Student: The target is the acyl-coenzyme A thioesterase PaaI from Mucispirillum: MTEELKHIKEYHSTHNAFAKAMNIKILDIDKGYAKTIMELKSQHKNSMGITHGGAIFAIVDTTLGAAATAYGTFAVTAAANISYIKAGTKGPLTAEARELSKTRKLGTYEVKVYDGDQSLIAIAQATMYRKDKPYPPVEEEK

The starting design is a 65-residue minibinder: GAIEYIKEQAEEAKMAFDDMDEVFNFLFDLAEELIESGSITSDEFIEVIRYIDAEEEEYDRRKRQ

Modelled complex:
């Protein structure tokens, strides 16, 4: 892993308060690729005692952000679609984002989410828009 | 539509800028302004960005021939 990628990964881990609150950690990051893990806790459960669909999307979104910002710019999700395949009951959850196609400003991604038994529980496709602003942000003077 | 507007702005930008890279950068900035102002939807934004990307790719391809 390059020093730039280490810096990007570290910046996500210290500045993504939502991912921290959801107990999501980046395991690996590269240009157009990321892998994350989320240990399941009570905060991830819905009223039926299974993993909340929103928690599953949270790990998807965090993984997309890591993969897209690895190019060194801010990136935002322009569109996302998710299919929930199985109830996620056994942790940890892992997610893996892979770039399928890239232009200068857009990346098309697939994200697969697995439970603790390595069963596929969700799949997402997303369009990520890359801004020109450097990520991590450059310190503003004044 | 959004695509038609971008095409019109592209023709004007080609007359205003000396460099096609400046034209493409202007069009991307315009698309960002449109989505941020609420003038276009996210679906329209993606269509516009894909259009500009395709035009830039075609320009770059021809320049290499």
């Amino acid at each position: 892993m390059t020093e730039e990628l280490k810096h990007i990964k570290e910046y996500h881990s210290t500045h993504n308060a939502f991912a921290k609150a959801m107990n999501i950690k980046i395991l690996d990051i590269d240009k157009g690729y990321a892998k994350t893990i989320m240990e399941l806790k009570s905060q991830h459960k819905n009223s039926m005692g299974i993993t909340h669909g929103g928690a599953i999307f949270a790990i998807v979104d965090t993984t997309l952000g890591a993969a897209a910002t690895a190019y060194g710019t801010f990136a935002v999700t322009a569109a996302a679609n998710i299919s929930y395949i199985k109830a996620g009951t056994k942790g940890p959850l892992t997610a893996e984002a892979r770039e399928l196609s890239k232009t200068r400003k857009l990346g098309t991604y697939e994200v697969k989410v697995y439970d603790g038994d390595q069963s596929l529980i969700a799949i997402a496709q997303a369009t990520m828009y890359r801004k020109d602003k450097p990520y991590p942000p450059v310190e503003e003077e004044k | 539509g959004a695509i038609e507007y971008i095409k019109e702005q592209a023709e004007e930008a080609k007359m205003a800028f000396d460099d096609m890279d400046e034209v493409f950068n202007f069009l991307f900035d315009l698309a960002e302004e449109l989505i941020e102002s609420g003038s276009i939807t996210s679906d329209e934004f993606i269509e516009v960005i894909r259009y500009i990307d395709a035009e830039e790719e075609e320009y770059d391809r021809r320049k290499r021939q």

How does it sit on the target?

Tutor: It has no reliably predicted position. Every structure and binding effect we discuss is computed rather than measured.

Student: Each trial is compared with the best design so far, the reference. What does methionine in place of Glu32, in the binder's second helix, do?

Tutor: It ranks worse, so the start remains the reference. Neither design is placed with confidence, so contacts cannot explain the difference.

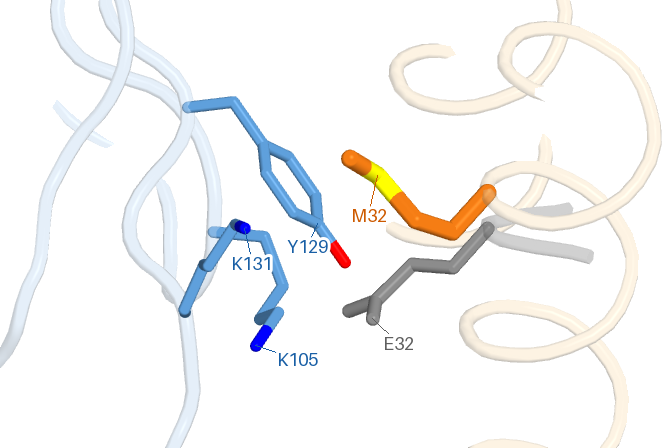
Methionine (orange) in place of Glu32 (gray), with the target's Lys105, Tyr129 and Lys131 (blue). Only one of the repeated predictions is pictured each time, with dashes for its possible hydrogen bonds; the text counts only contacts that most of the models share.

Student: And glutamine in place of Glu57, in the third helix?

Tutor: Predicted binding is improved, and this becomes the reference. The binder now takes a definite position, with Gln57 grazing the target's loop residue Thr103. So light a contact suggests that removing the negative charge matters more than the touch itself.

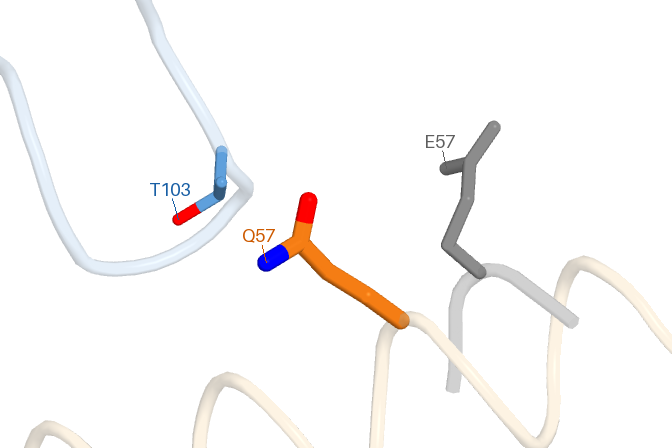
Glutamine in place of Glu57, with the target's Thr103.

Student: What about asparagine in place of Asp53, one turn earlier?

Tutor: It ranks better and is carried forward. Both side chains hydrogen-bond to the target's Thr103 and rest against it and Leu106. The contacts don't distinguish them, but a neutral amide may be easier to shield from water than a carboxylate.

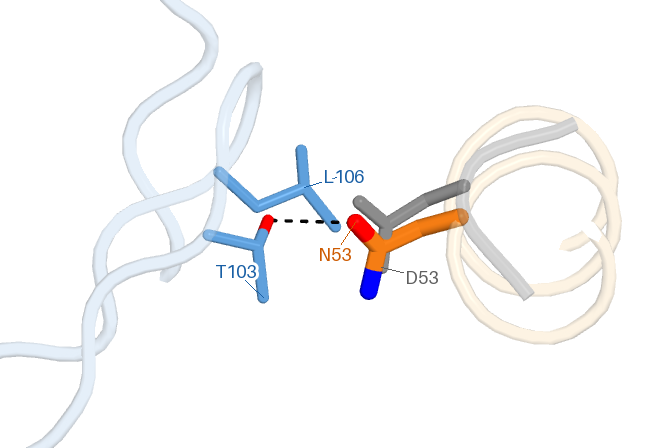
Asparagine in place of Asp53, with the target's Thr103 and Leu106.

Student: Glutamine in place of Glu56, together with aspartate in place of Gln57?

Tutor: The calculation strongly disfavors the pair. In the reference, Glu56 forms a salt bridge with the target's Arg104, and Gln57 lies against its Thr103. The variant has no dependable placement, and this trial cannot apportion the blame.

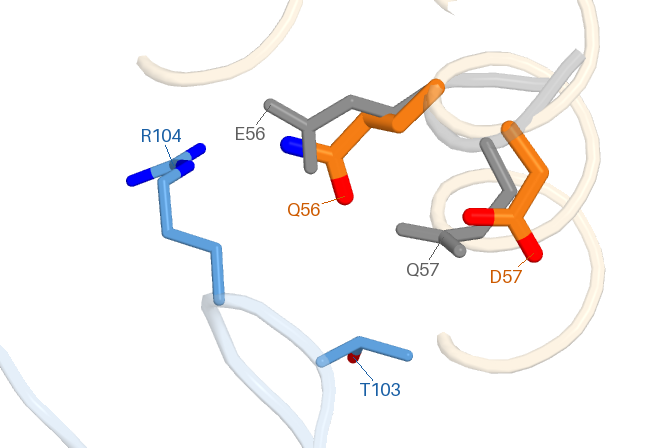
Glutamine in place of Glu56 and aspartate in place of Gln57, overlaid on the earlier pose, with the target's Thr103 and Arg104.

Student: What about glutamate in place of Gln57, alone?

Tutor: This reversal ranks far worse. Gln57's contact with the target's Thr103 gives way to an uncertain pose, again suggesting that an acid is unwelcome here.

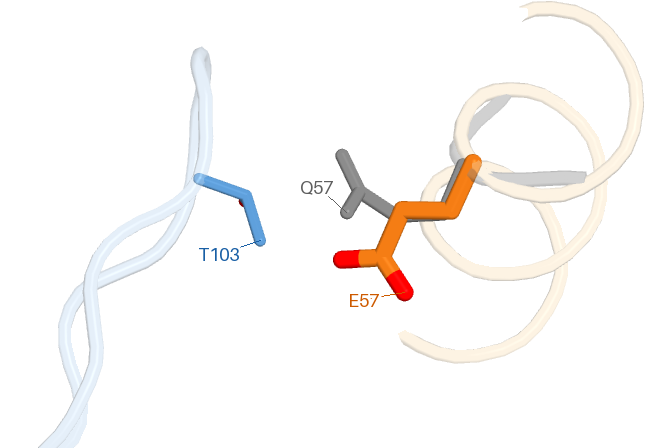
Glutamate in place of Gln57, overlaid on the earlier pose, with the target's Thr103.

Student: In the second helix, tyrosine in place of Phe28 and asparagine in place of Glu32?

Tutor: Predicted binding is greatly reduced. Phe28 lies against the target's Lys105 and Tyr129, while Glu32 touches and hydrogen-bonds to that tyrosine. The variant cannot be placed reliably; the added hydroxyl, the shorter amide or both could be responsible.

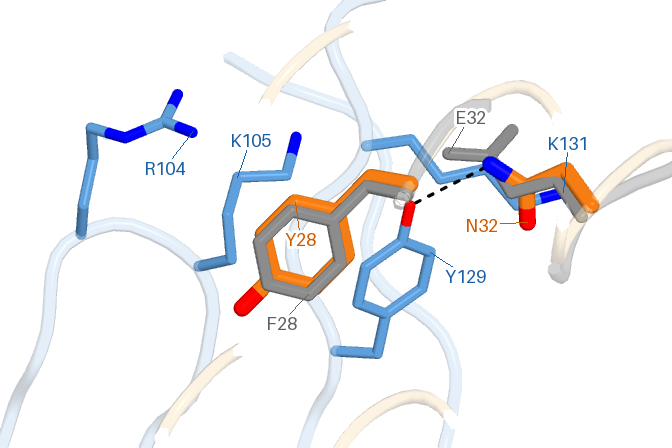
Tyrosine in place of Phe28 and asparagine in place of Glu32, with the target's Arg104, Lys105, Tyr129 and Lys131.

Student: Aspartate in place of Glu36, with glutamate in place of Gln57?

Tutor: That is far inferior by the score. The reference pairs second-helix Glu36 with the target's Lys131 and sets Gln57 against its Thr103, whereas the variant's position is unresolved. Glu57 alone causes a large drop, so Asp36 cannot be judged.

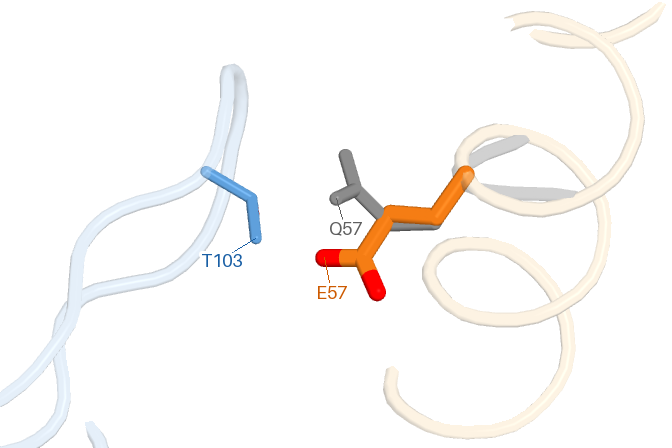
Glutamate in place of Gln57, superimposed on the earlier pose, with the target's Thr103.

Student: Tryptophan in place of Glu32, plus methionine in place of Ile49?

Tutor: These rank far worse. Glu32 hydrogen-bonds to the target's Tyr129, and third-helix Ile49 nestles against the target's strand residues Leu106 and Tyr129. No convincing pose remains. Tryptophan may be too bulky, but its effect is not isolated.

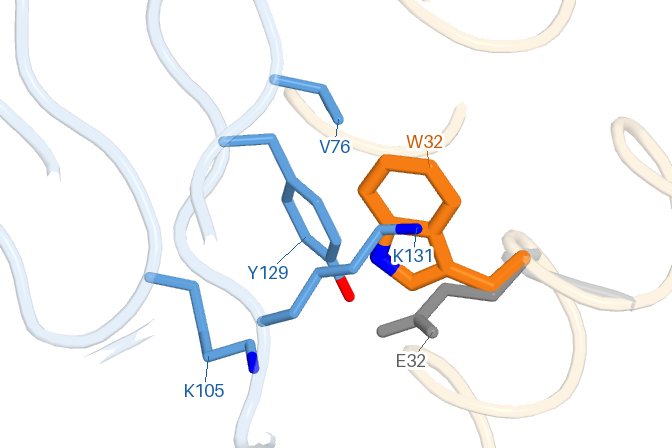
Tryptophan in place of Glu32, overlaid on the earlier pose, with the target's Val76, Lys105, Tyr129 and Lys131.

Student: How does leucine in place of Phe45, in the third helix, fare?

Tutor: It is expected to reduce affinity sharply. Leucine still meets the target's Tyr129, but the binder's Phe28 leaves that ring, and its Arg50 loses a hydrogen bond to the target's Thr127. The binder's Glu32 gains a salt bridge to the target's Lys105 but approaches its like-charged Asp132. The larger phenylalanine may keep the interface aligned.

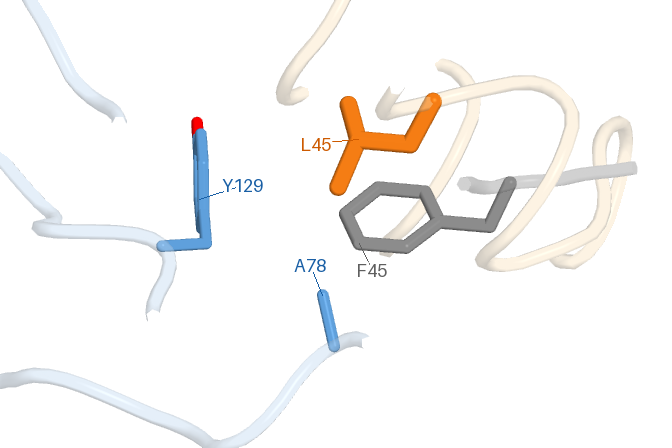
Leucine in place of Phe45, with the target's Ala78 and Tyr129.

Student: And glutamine in place of Glu56, by itself?

Tutor: Predicted binding is reduced. The salt bridge to the target's Arg104 becomes a simple contact, and the binder's Asn25 loses its hydrogen bond to that arginine. The binder's Asp21 and Asp60 form salt bridges with it instead, apparently without fully compensating.

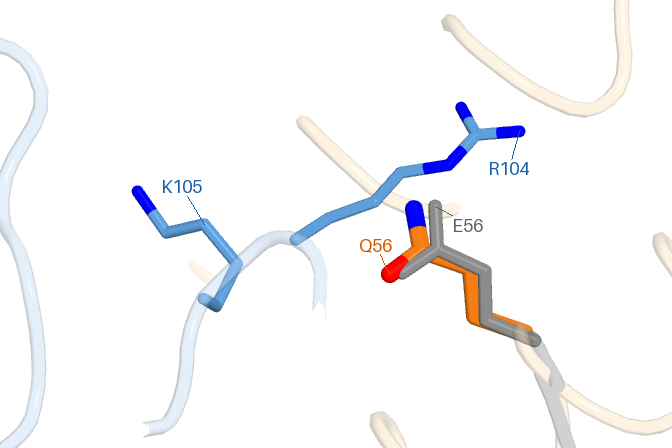
Glutamine in place of Glu56, with the target's Arg104 and Lys105.

Student: Tyrosine in place of Asp21, with leucine in place of Ile49?

Tutor: The pair is superior by the score and becomes the reference. In the second helix, Asp21 has no lasting target contact, while Tyr21 brushes the target's Arg104. Leu49 keeps isoleucine's partners, the target's Leu106 and Tyr129. Elsewhere, the binder's Glu32 gains contact with the target's Lys131, and the binder's Phae45 leaves Tyr129. Neither mutation can be credited alone.

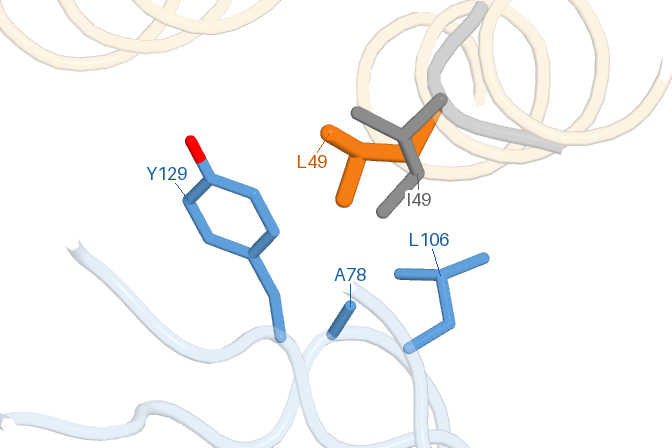
Leucine in place of Ile49, with the target's Ala78, Leu106 and Tyr129.

Student: Arginine in place of Ala16, and lysine in place of Asp29?

Tutor: The calculation favors them, and both are kept. Position 16, in the first helix, has no steady target contact either way. Asp29, in the second, sits near the target's Asp132, whereas Lys29 lightly meets its Tyr129. Relief of charge repulsion is plausible, though the two mutations are not separated.

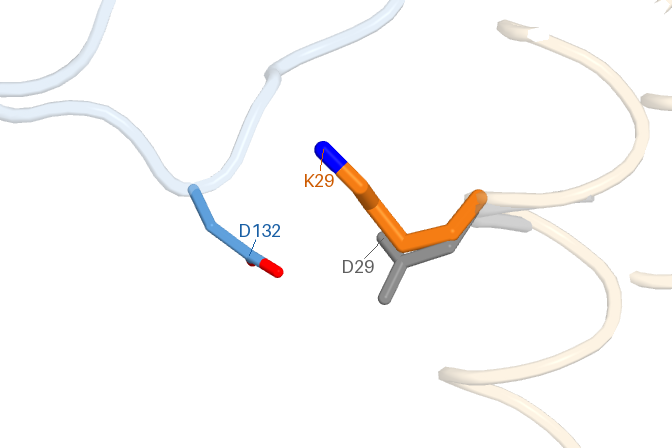
Lysine in place of Asp29, with the target's Asp132.

Student: What about glutamate in place of both Phe24 and Leu49?

Tutor: Predicted binding is much reduced. Phe24, in the second helix, only skims the target's Arg104, while Leu49 covers its Leu106 and Tyr129. The variant has no settled position. Burying a charge against that greasy patch is probably costly, but losing Phe24 may also matter.

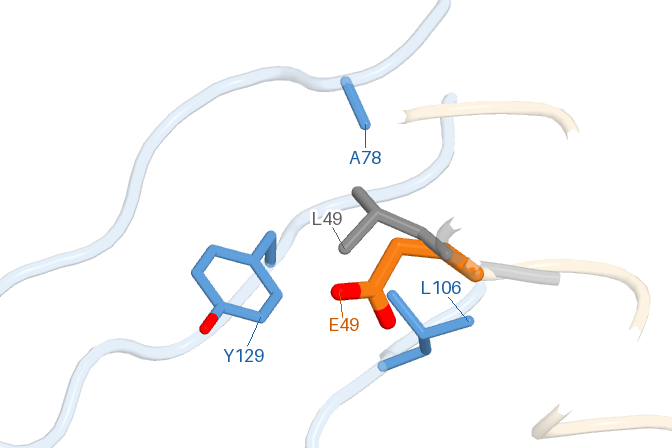
Glutamate in place of Leu49, with the target's Ala78, Leu106 and Tyr129.

Student: Tyrosine in place of Glu32?

Tutor: It is strongly disfavored by the calculation. Tyrosine still touches the target's Tyr129, but lacks glutamate's hydrogen bond to it and contact with the target's Lys131. The binder's Glu36 loses its salt bridge, and its Ile46 and Leu49 lose some packing, despite added contact at the target's Arg104.

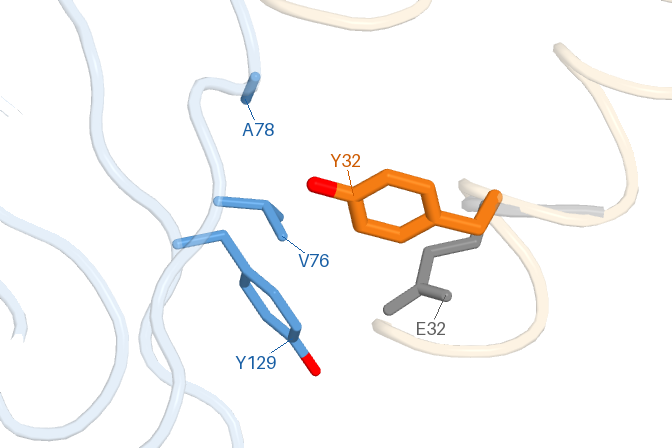
Tyrosine in place of Glu32, with the old binder overlaid on the new pose and the target's Val76, Ala78 and Tyr129.

Student: Methionine in place of Asn53?

Tutor: That ranks far worse. Methionine keeps contact with the target's Thr103 and Leu106 and reaches its Lys105, but the hydrogen bond to Thr103 disappears, and the binder's Ile46 leaves the target's Ala78. A compact polar side chain seems to suit this loop.

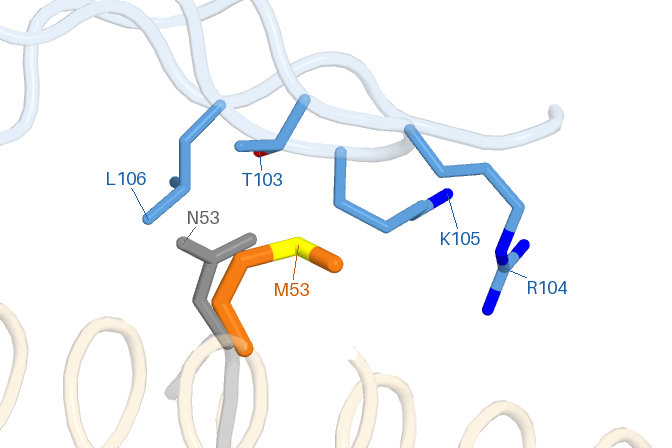
Methionine in place of Asn53, with the target's Thr103, Arg104, Lys105 and Leu106.

Student: What does valine in place of Glu32 do?

Tutor: It is far inferior by the score. Valine rests on the target's Tyr129 without hydrogen-bonding and no longer reaches its Lys131. The binder's Glu36 again loses its salt bridge to that lysine.

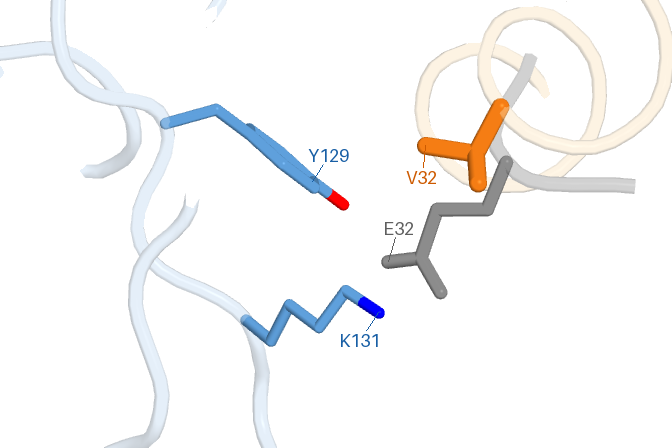
Valine in place of Glu32, with the target's Tyr129 and Lys131.

Student: And leucine in place of Glu32?

Tutor: Leucine is also expected to reduce affinity greatly. It only grazes the target's Tyr129 and Lys131. The hydrogen bond and the binder's Glu36 salt bridge are lost, although its Lys29 now pairs with the target's Asp132. Glutamate's reach and carboxylate together seem to organize this region as no tried replacement does.

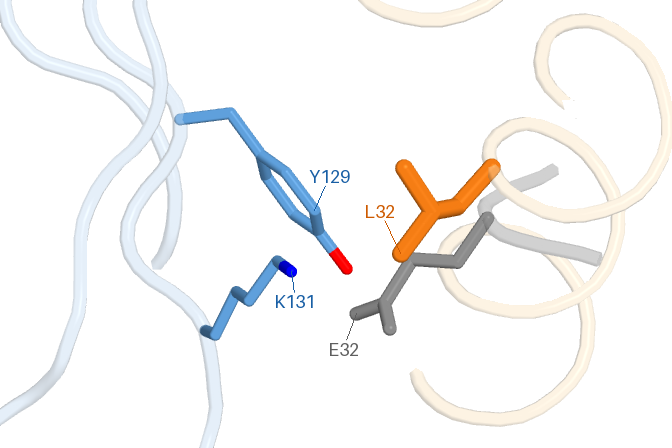
Leucine in place of Glu32, with the target's Tyr129 and Lys131.

Student: Glycine in place of Phe28, with lysine in place of Glu56?

Tutor: They rank far worse. Glycine removes the ring lying against the target's Lys105 and Tyr129, and lysine puts a positive charge where Glu56 pairs with the target's Arg104. Placement becomes uncertain, and either mutation could account for it.

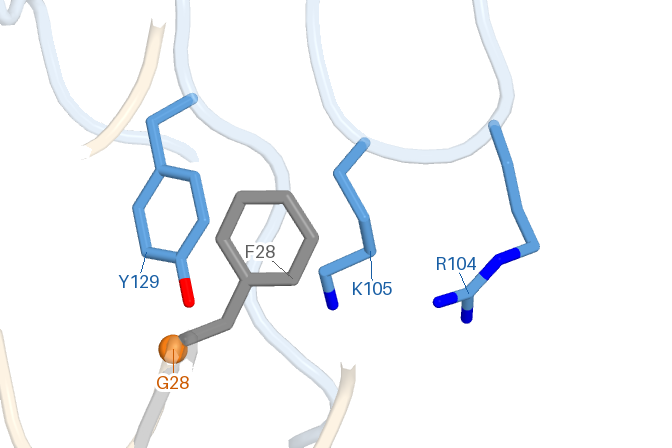
Glycine in place of Phe28, overlaid on the earlier pose, with the target's Arg104, Lys105 and Tyr129.

Student: Which design is best overall?

Tutor: The one carrying Arg16, Tyr21, Lys29, Leu49, Asn53 and Gln57, which ranks far better than the start and has a confidently predicted interface: GAIEYIKEQAEEAKMRFDDMYEVFNFLFKLAEELIESGSITSDEFIEVLRYINAEEQEYDRRKRQ

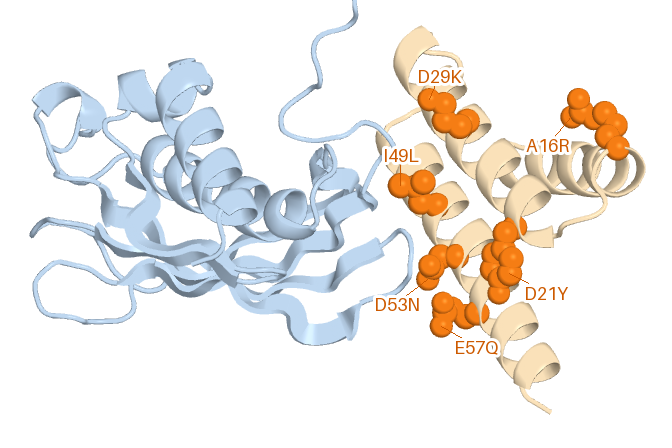
The whole final complex, with the target pale blue, the binder pale orange and side chains that differ from the start as orange spheres.

Student: What does this target want from a binder?

Tutor: The predictions favor a hydrophobic center with polar edges, presented by the second and third helices. In the center, they favor the binder's Phe28 against the target's Lys105 and Tyr129, Phe45 against the target's Ala78, Ile46 against the target's Ala78, Ala79 and Thr127, and a branched aliphatic residue at 49 against the target's Leu106 and Tyr129.

Around this, they favor binder glutamates at 32, 36 and 56, meeting the target's Tyr129, Lys131 and Arg104 respectively, and neutral amides at 53 and 57 beside its Thr103. The binder's Asn25 and Arg50 hydrogen-bond to the target's Arg104 and Thr127, though neither is varied.

They disfavor acids at binder positions 53 and 57, hydrophobic or aromatic replacements at 32, leucine at 45, methionine at 53 and loss of the charge at 56. Altering Phe28 or putting a charge at 49 also looks risky, but that evidence comes only from paired mutations.